# Fitting a minibinder to the helices of GrpE

The surface covered by this binder was a helical face of the GrpE protein homolog from flowering plants (Mesangiospermae). It offered a hydrophobic patch of phenylalanine, leucine and valine side chains, bordered by polar and charged groups. The 67-residue minibinder met it with its first two helices and the loop between them.

Target sequence: MKDKIVRTLAEMENVMARTRREADNSKKFAVQNFAKDLLDVADNLGRASAHVKGSFSKIDESNDTAGAVPLLKTLLEGVEMTEKQLGEVFRKYGVEKFDPTNEPFDPNMHNAVFQVPDNSKPPGTVAHVLKAGYMLYDRVIRPAEVSVTQAPDPDADKNNTSNKDSDA

Starting binder sequence: SMLPVIELAFRAAVLAGDPESLERLIDSAEPVVEFLEDEDRRRGRRPSPPTRRMARAVKRARRRASQ

The two are predicted to dock like this:
Amino acid sequence: MKDKIVRTLAEMENVMARTRREADNSKKFAVQNFAKDLLDVADNLGRASAHVKGSFSKIDESNDTAGAVPLLKTLLEGVEMTEKQLGEVFRKYGVEKFDPTNEPFDPNMHNAVFQVPDNSKPPGTVAHVLKAGYMLYDRVIRPAEVSVTQAPDPDADKNNTSNKDSDA
Amino acid sequence: SMLPVIELAFRAAVLAGDPESLERLIDSAEPVVEFLEDEDRRRGRRPSPPTRRMARAVKRARRRASQ
Repeated sequence: MKDKIVRTLAEMENVMARTRREADNSKKFAVQNFAKDLLDVADNLGRASAHVKGSFSKIDESNDTAGAVPLLKTLLEGVEMTEKQLGEVFRKYGVEKFDPTNEPFDPNMHNAVFQVPDNSKPPGTVAHVLKAGYMLYDRVIRPAEVSVTQAPDPDADKNNTSNKDSDA
Repeated sequence: SMLPVIELAFRAAVLAGDPESLERLIDSAEPVVEFLEDEDRRRGRRPSPPTRRMARAVKRARRRASQ
């Protein structure tokens, strides 16, 4: 009788602890998925901000008969305010953006999407950043999506290169 | 509370002109609200006011995105 009661109480504690761990994991995954999708929005907001700034710099303010300049300024201010607020949220939670342009490729922090020929940089250098990377403190939560330099194909100009002998 | 973060995220997606990312944010916010509602239900409670506000914000965003 007494041993059965003690065993039953221990089994109940084990079930409760497992249920709590499973609930915590489900919450963690749901919050992580939302945060991951928010990083994509941060990318697109940055692209929208850059596009509006670029478009605005091309407008002749002296010939704005349609009143487009005040509207673009109001839009740009709203986009910039929202970017600032999003950056403040990231900083509050220890999320930091990184851009590895011109750094050596690092498979722990970067995801190479394609390679480009580029004579101006050592092979295996990040040429372009397609999506910024993000860290949570010291942990990579999204690798940067990058293009990586490669040596030019030595056979692509084989006939031309062999004809450039100094005796010619 | 996550409500200010969720609302900021939806506003940012609208300003980015990115309806696909907005839809994904709504889809990923729903499990967070459901988890909080389930926590209250397991304790024999109705959803708390912050959780109800989050649920309404997500439903409102869903309706706007489908229009």

Binder Ile6, Ala9, Leu25, Ser28 and Ala29 gathered around target Phe34, while binder Val5 and Leu8 rested against target Val89. All structures here were computed, and each effect on binding was judged from a predicted interface, not measured. Each trial mutated the best binder so far, called the parent sequence, and was compared with it.

## Trial 1

Changing Arg24 to Asn and Ala29 to Arg was expected to reduce affinity sharply. In the parent, Arg24 formed a salt bridge with target Asp40, and Ala29 lay against target Phe34. Asparagine lacks the charge for that bridge, and arginine probably crowded the aromatic ring. The variant could not be placed reliably on the target, so these reasons were inferred from the old contacts.

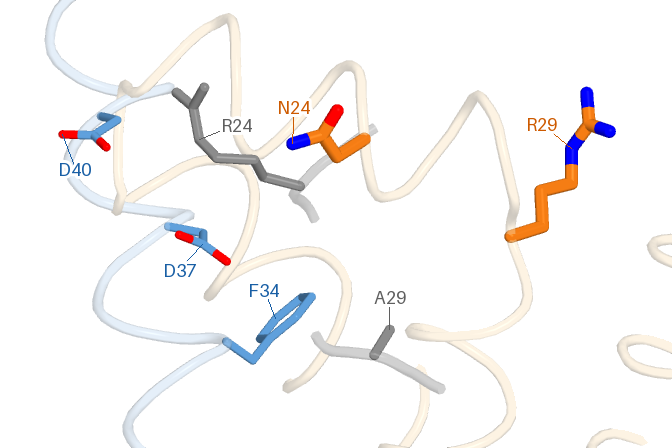
Ala29 to Arg and Arg24 to Asn are overlaid on the parent pose near target Phe34, Asp37 and Asp40, with old side chains gray, new ones orange and target residues blue. These views use one predicted model apiece and draw its polar contacts as dashes; the description keeps to bonds found in a majority of the models.

## Trial 2

The calculation strongly disfavored Ala9 to Pro with Ser28 to Thr. Both original residues touched target Phe34, and Ser28 also contacted target Asn33 and hydrogen-bonded to target Asp37. No dependable complex emerged. Proline cannot donate a backbone hydrogen bond and may have distorted helix 1, although threonine's extra methyl group could also have interfered.

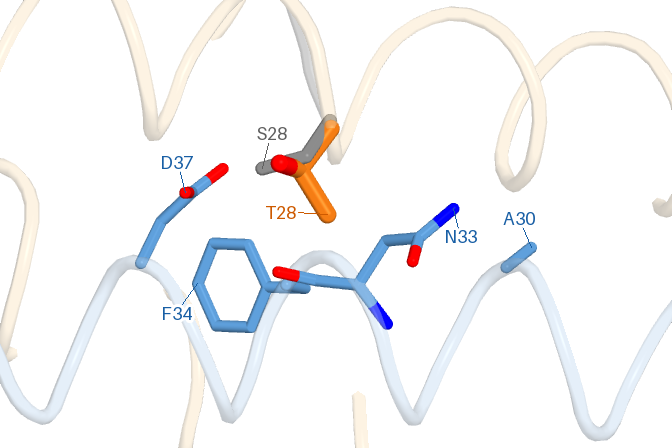
Ser28 to Thr is overlaid on the parent pose beside target Asn33, Phe34 and Asp37.

## Trial 3

A variant carrying Ala13 to Arg and Leu15 to Val underperformed badly in silico. Ala13 had packed against target Val41 and Leu15 against target Thr82, but the new contacts were uncertain. Arginine brought a long, charged chain to a nonpolar contact, while the shorter valine may have fallen short of its partner.

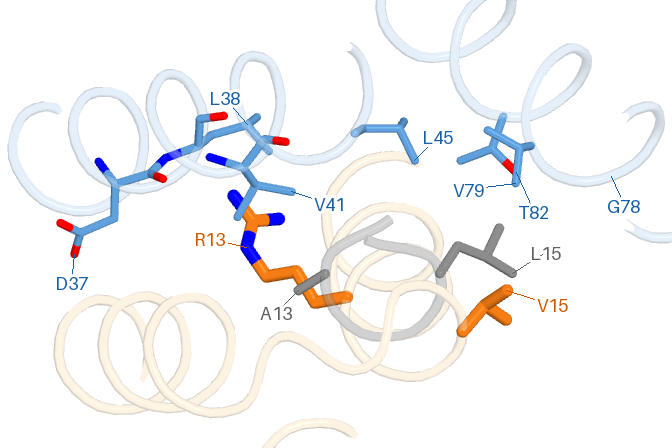
Leu15 to Val and Ala13 to Arg are superimposed on the parent pose near target Val41, Leu45, Val79 and Thr82.

## Trial 4

Ala12 to Arg, paired with Leu15 to Phe, was heavily disfavored by the calculation. Binder Ala12 only grazed target Val41, Leu45 and Thr82, but light contact need not mean spare room. Arginine may have been unsuited to these largely nonpolar surroundings, or phenylalanine too bulky beside target Thr82. The model found no convincing arrangement.

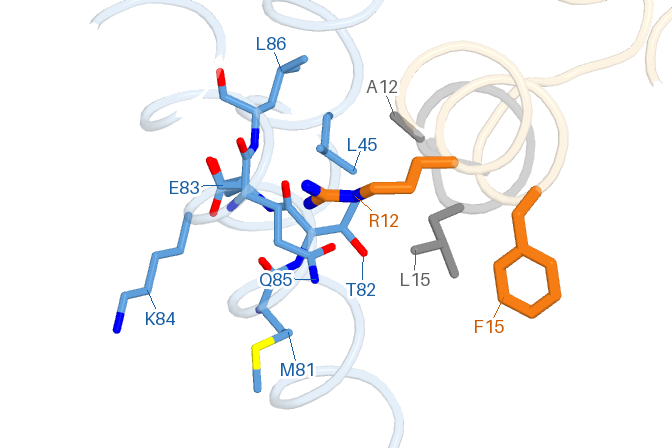
Leu15 to Phe and Ala12 to Arg are laid over the parent pose near target Leu45, Thr82, Gln85 and Leu86.

## Trial 5

A large reduction in affinity was expected from Val5 to Asp with Ala12 to Ile. Val5 had made a hydrophobic contact with target Val89, where a carboxylate would be costly to strip of water. Isoleucine kept binder position 12 nonpolar but added branched bulk near target Leu45. Without a reliable structure, either explanation remained possible.

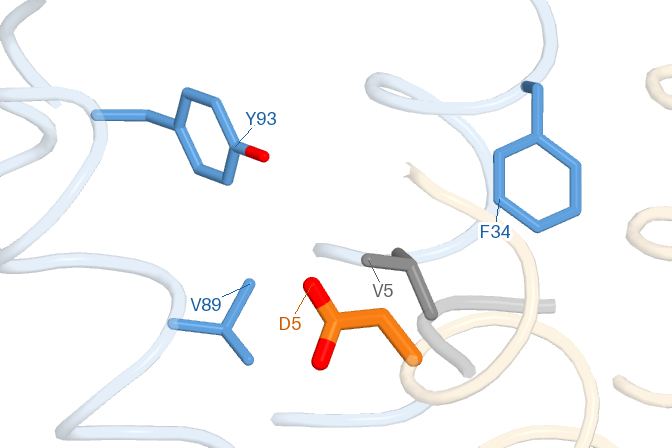
Val5 to Asp is overlaid on the parent pose among target Phe34, Val89 and Tyr93.

## Trial 6

Together, Arg11 to Leu and Phe35 to Met greatly underperformed the parent sequence in silico. Arg11 had donated a hydrogen bond to target Gln85, which leucine's side chain cannot do. Phe35 had leaned on target Ala23 and Lys27, and flexible methionine may have fitted differently. The variant's placement was too uncertain to confirm either idea.

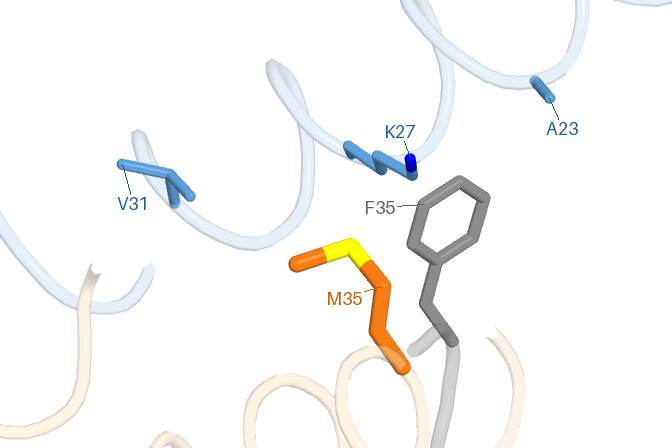
Phe35 to Met is shown with target Ala23, Lys27 and Val31.

## Trial 7

Ala16 to Met and Asp18 to Glu were strongly disfavored by the calculation. Ala16 had nestled against target Asn44 and Leu45, while Asp18 hydrogen-bonded to that asparagine from the binder's loop. Both mutations lengthened side chains and may have upset this close fit, though no trustworthy complex was obtained. The starting design remained the parent sequence.

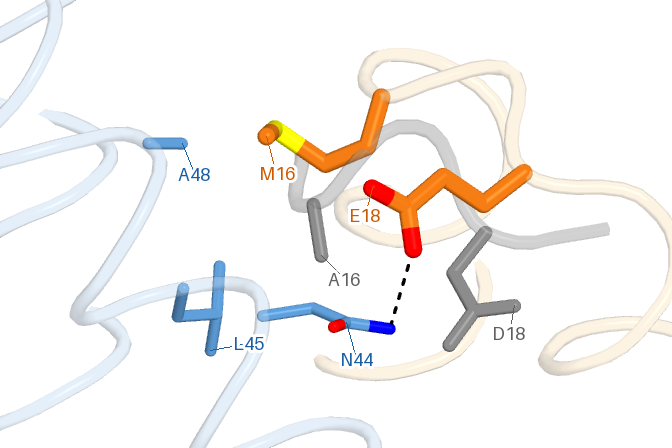
Ala16 to Met and Asp18 to Glu appear beside target Asn44, Leu45 and Ala48.

## Trial 8

The combination of Phe35 to Gly, Leu36 to Tyr and Arg53 to Glu was expected to enhance affinity greatly. Gly35 gave up the old ring's packing and merely brushed target Lys27, but Tyr36 now lay against that lysine, whereas Leu36 had made no lasting contact. Binder position 53, in helix 3, had no steady target partner before or after.

Elsewhere, binder Glu39 gained a salt bridge with target Lys27, binder Arg42 reached target Ala23, and binder Ala9 met target Leu38, while binder Ser28 lost its packing with target Asn33. Helix 2 seemed to engage this end of the site more fully, although no single mutation could be credited. All three were carried forward.

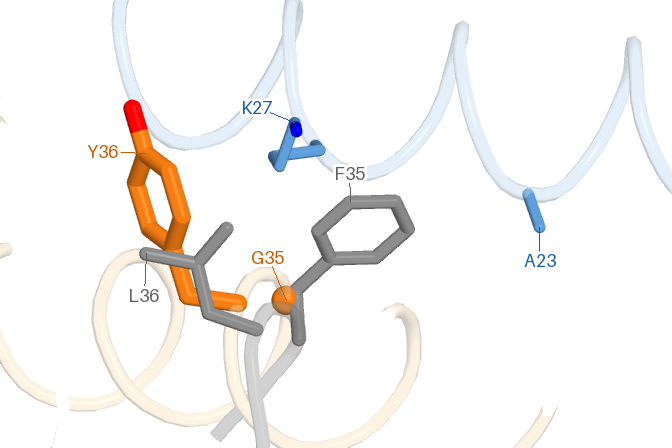
Phe35 to Gly and Leu36 to Tyr are shown with target Ala23 and Lys27.

## Trial 9

With Leu22 to Phe and Pro31 to Gly, the binder outperformed its parent in silico. Neither site changed its contacts: position 22 had no steady target partner, and position 31 still skimmed target Ala30. However, binder Met2 and Val32 gained packing against target Phe34, and binder Ser21 recovered its starting hydrogen bond to target Asn44. Removing proline may have relaxed helix 2, or phenylalanine may have adjusted the binder's own packing. Both mutations joined the parent sequence.

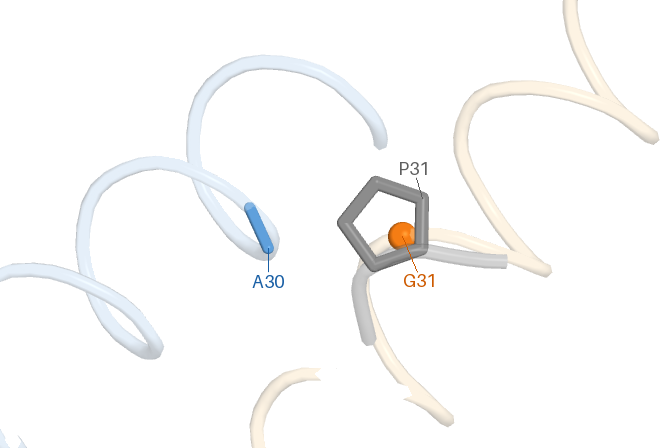
Pro31 to Gly is shown next to target Ala30.

## Trial 10

The calculation heavily disfavored the set of Leu8 to Asn, Arg11 to His and Tyr36 to Trp. Leu8 had covered target Gln85 and Leu86, a job poorly suited to polar asparagine. Histidine might not have reached target Gln85 as arginine did, and tryptophan enlarged the ring beside target Lys27. The new contacts could not be established.

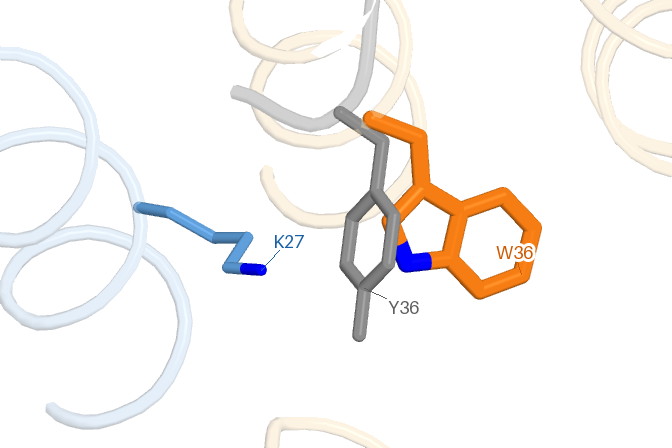
Tyr36 to Trp is superimposed on the parent pose beside target Lys27.

## Trial 11

Ile6 to Leu, Arg11 to Tyr and Arg24 to Lys were together expected to reduce affinity severely. The original residues engaged target Phe34, Gln85 and Asp40, respectively, and the variant had no credible docking. Leucine and lysine look conservative, but they alter shape and reach. Tyrosine, meanwhile, may have been too rigid to reproduce arginine's hydrogen bond.

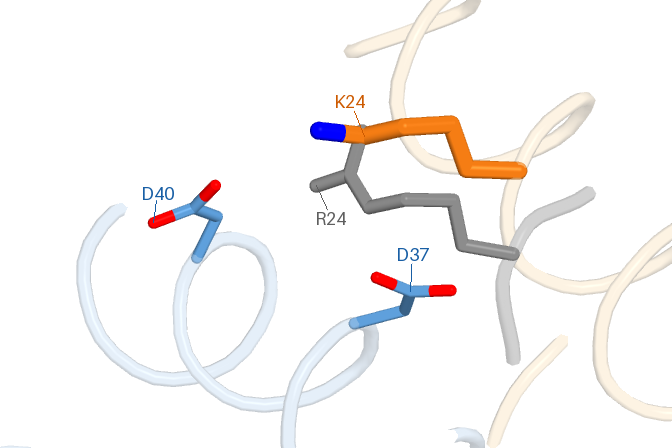
Arg24 to Lys appears with target Asp37 and Asp40.

## Trial 12

Mutating Arg11 to Val and Ala12 to Ser made the binder underperform by a wide margin in silico. Valine removed the group that bonded to target Gln85. Serine added a hydroxyl where alanine had lightly touched target Val41, Leu45, Thr82 and Leu86, possibly burying a polar group without a partner. The predicted placement was unreliable.

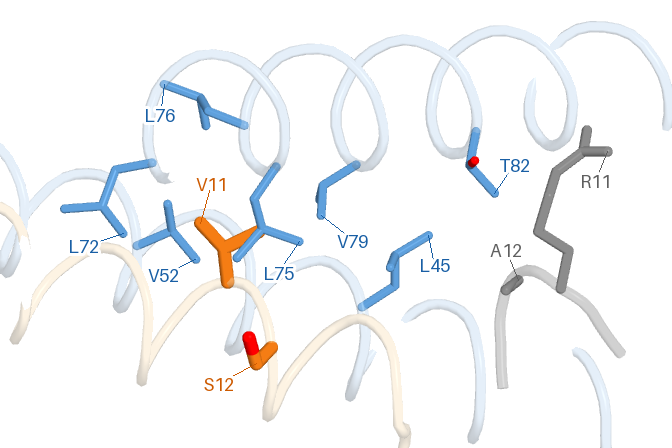
Ala12 to Ser and Arg11 to Val are laid over the parent pose, with target Leu45, Leu75, Val79 and Thr82 among the residues drawn.

## Trial 13

Gly31 to Glu with Val32 to Leu was strongly disfavored by the calculation. Val32 had fitted against target Ala30, Val31 and Phe34, while Gly31 only grazed target Ala30. The larger leucine may have overfilled its niche, or glutamate may have been unwelcome next door. The model gave no dependable complex to distinguish them.

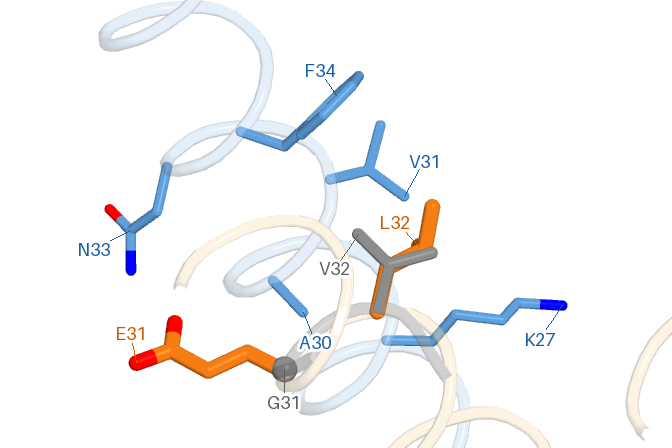
Val32 to Leu and Gly31 to Glu are overlaid on the parent pose near target Ala30, Val31 and Phe34.

## Trial 14

Gly31 to Asp and Gly35 to Ala were expected to leave affinity about unchanged. Asp31 brushed target Ala30 as glycine had, and Ala35 turned a glancing contact with target Lys27 into packing. Binder Glu39 also packed against that lysine, but binder Met2 lost target Phe34 and binder Arg42 lost target Ala23, so gains and losses may have balanced. The tolerance of an acid at binder position 31 hinted that Leu32 had been the greater problem in trial 13. The parent sequence was kept.

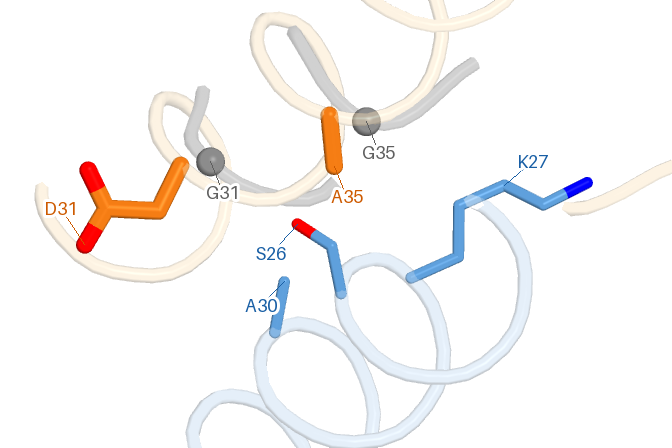
Gly35 to Ala and Gly31 to Asp are shown with target Ser26, Lys27 and Ala30.

## Trial 15

In silico, Ile6 to Tyr with Ala12 to Gly underperformed severely. Tyrosine may have crowded the spot where Ile6 met target Phe34. Glycine removed the methyl group near target Val41, Leu45, Thr82 and Leu86, and could also have loosened helix 1. How this variant would sit on the target remained unresolved.

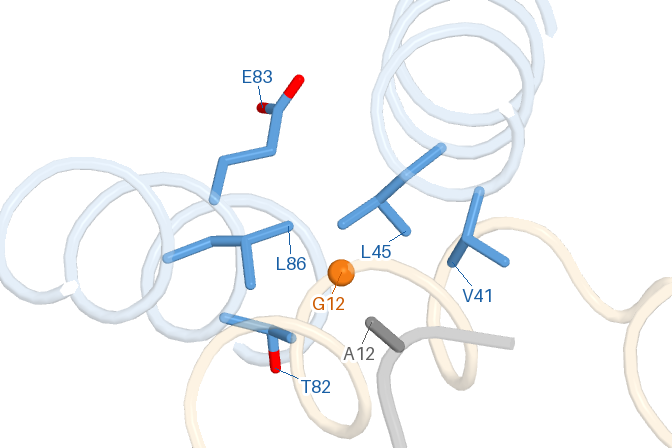
Ala12 to Gly is superimposed on the parent pose among target Val41, Leu45, Thr82 and Leu86.

## Trial 16

A steep reduction in affinity was expected for Ser28 to Thr, Ser48 to Ile and Val58 to Ile. Only Ser28 had steadily contacted the target, at Phe34 and Asp37, and the variant could not be positioned with confidence. As in trial 2, threonine's branch may have fitted poorly, but the loop and helix 3 mutations could instead have disturbed the binder's fold.

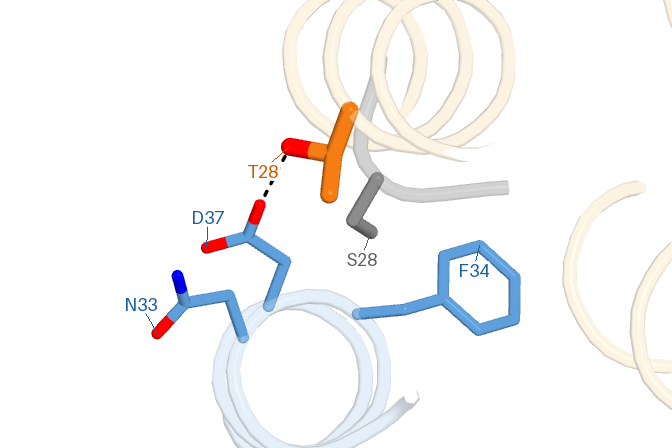
Ser28 to Thr appears beside target Asn33, Phe34 and Asp37.

## Trial 17

The calculation disfavored Ser21 to Gln combined with Ile26 to Ala and Ala57 to Arg. Gln21 kept serine's hydrogen bond to target Asn44, added one to the backbone of target Asp40 and packed against target Val41. Binder positions 26 and 57 still had no steady target contact, while binder Glu39 gained packing with target Lys27.

However, binder Asp18 lost its hydrogen bond to target Asn44, and binder Arg24 lost its salt bridge with target Asp40. Glutamine may have displaced its neighbors, or trimming Ile26 may have weakened the binder's core. These mutations were not kept.

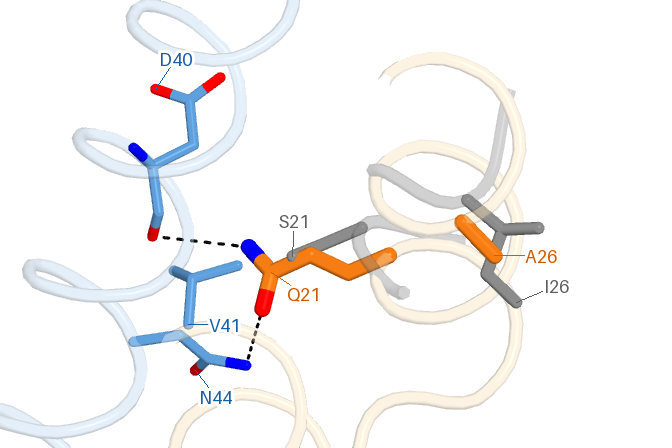
Ser21 to Gln and Ile26 to Ala are shown with target Asp40, Val41 and Asn44.

## The resulting design

The best design came from trial 9 and far outperformed the start in silico. It carried Leu22 to Phe, Pro31 to Gly, Phe35 to Gly, Leu36 to Tyr and Arg53 to Glu, and its interface was predicted with confidence.

Final binder sequence: SMLPVIELAFRAAVLAGDPESFERLIDSAEGVVEGYEDEDRRRGRRPSPPTREMARAVKRARRRASQ

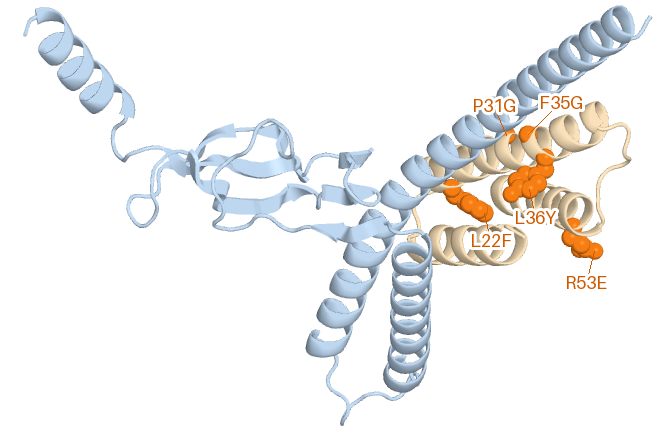
The whole final complex is shown with the target pale blue, the binder pale orange and the side chains that differ from the start as orange spheres.

## What this target wanted from a binder

The predictions favored a close, mostly nonpolar fit around target Phe34, supplied by binder Met2, Ile6, Ala9, Leu25, Ser28, Ala29 and Val32. Along helix 1, they favored keeping aliphatic Val5, Leu8 and Leu15 against the target stretch from Val79 to Val89, and small alanines at binder positions 12, 13 and 16 near target Val41 and Leu45.

At the polar border, the favored design paired binder Arg11 with target Gln85, binder Asp18 and Ser21 with target Asn44, binder Arg24 with target Asp40, and binder Ser28 with target Asp37. Target Lys27 was best served by the binder's aromatic Tyr36 and acidic Glu39, with glycine or alanine at position 35.

Because mutations always came in groups, the cautions for individual positions were inferences. The predictions disfavored variants that put bulk or charge at the binder's interface alanines, polar groups at Val5 or Leu8, or proline at Ala9. They also went against every variant that replaced binder Arg11, Ala12 or Ser28, and against one that gained new contacts while losing established polar ones.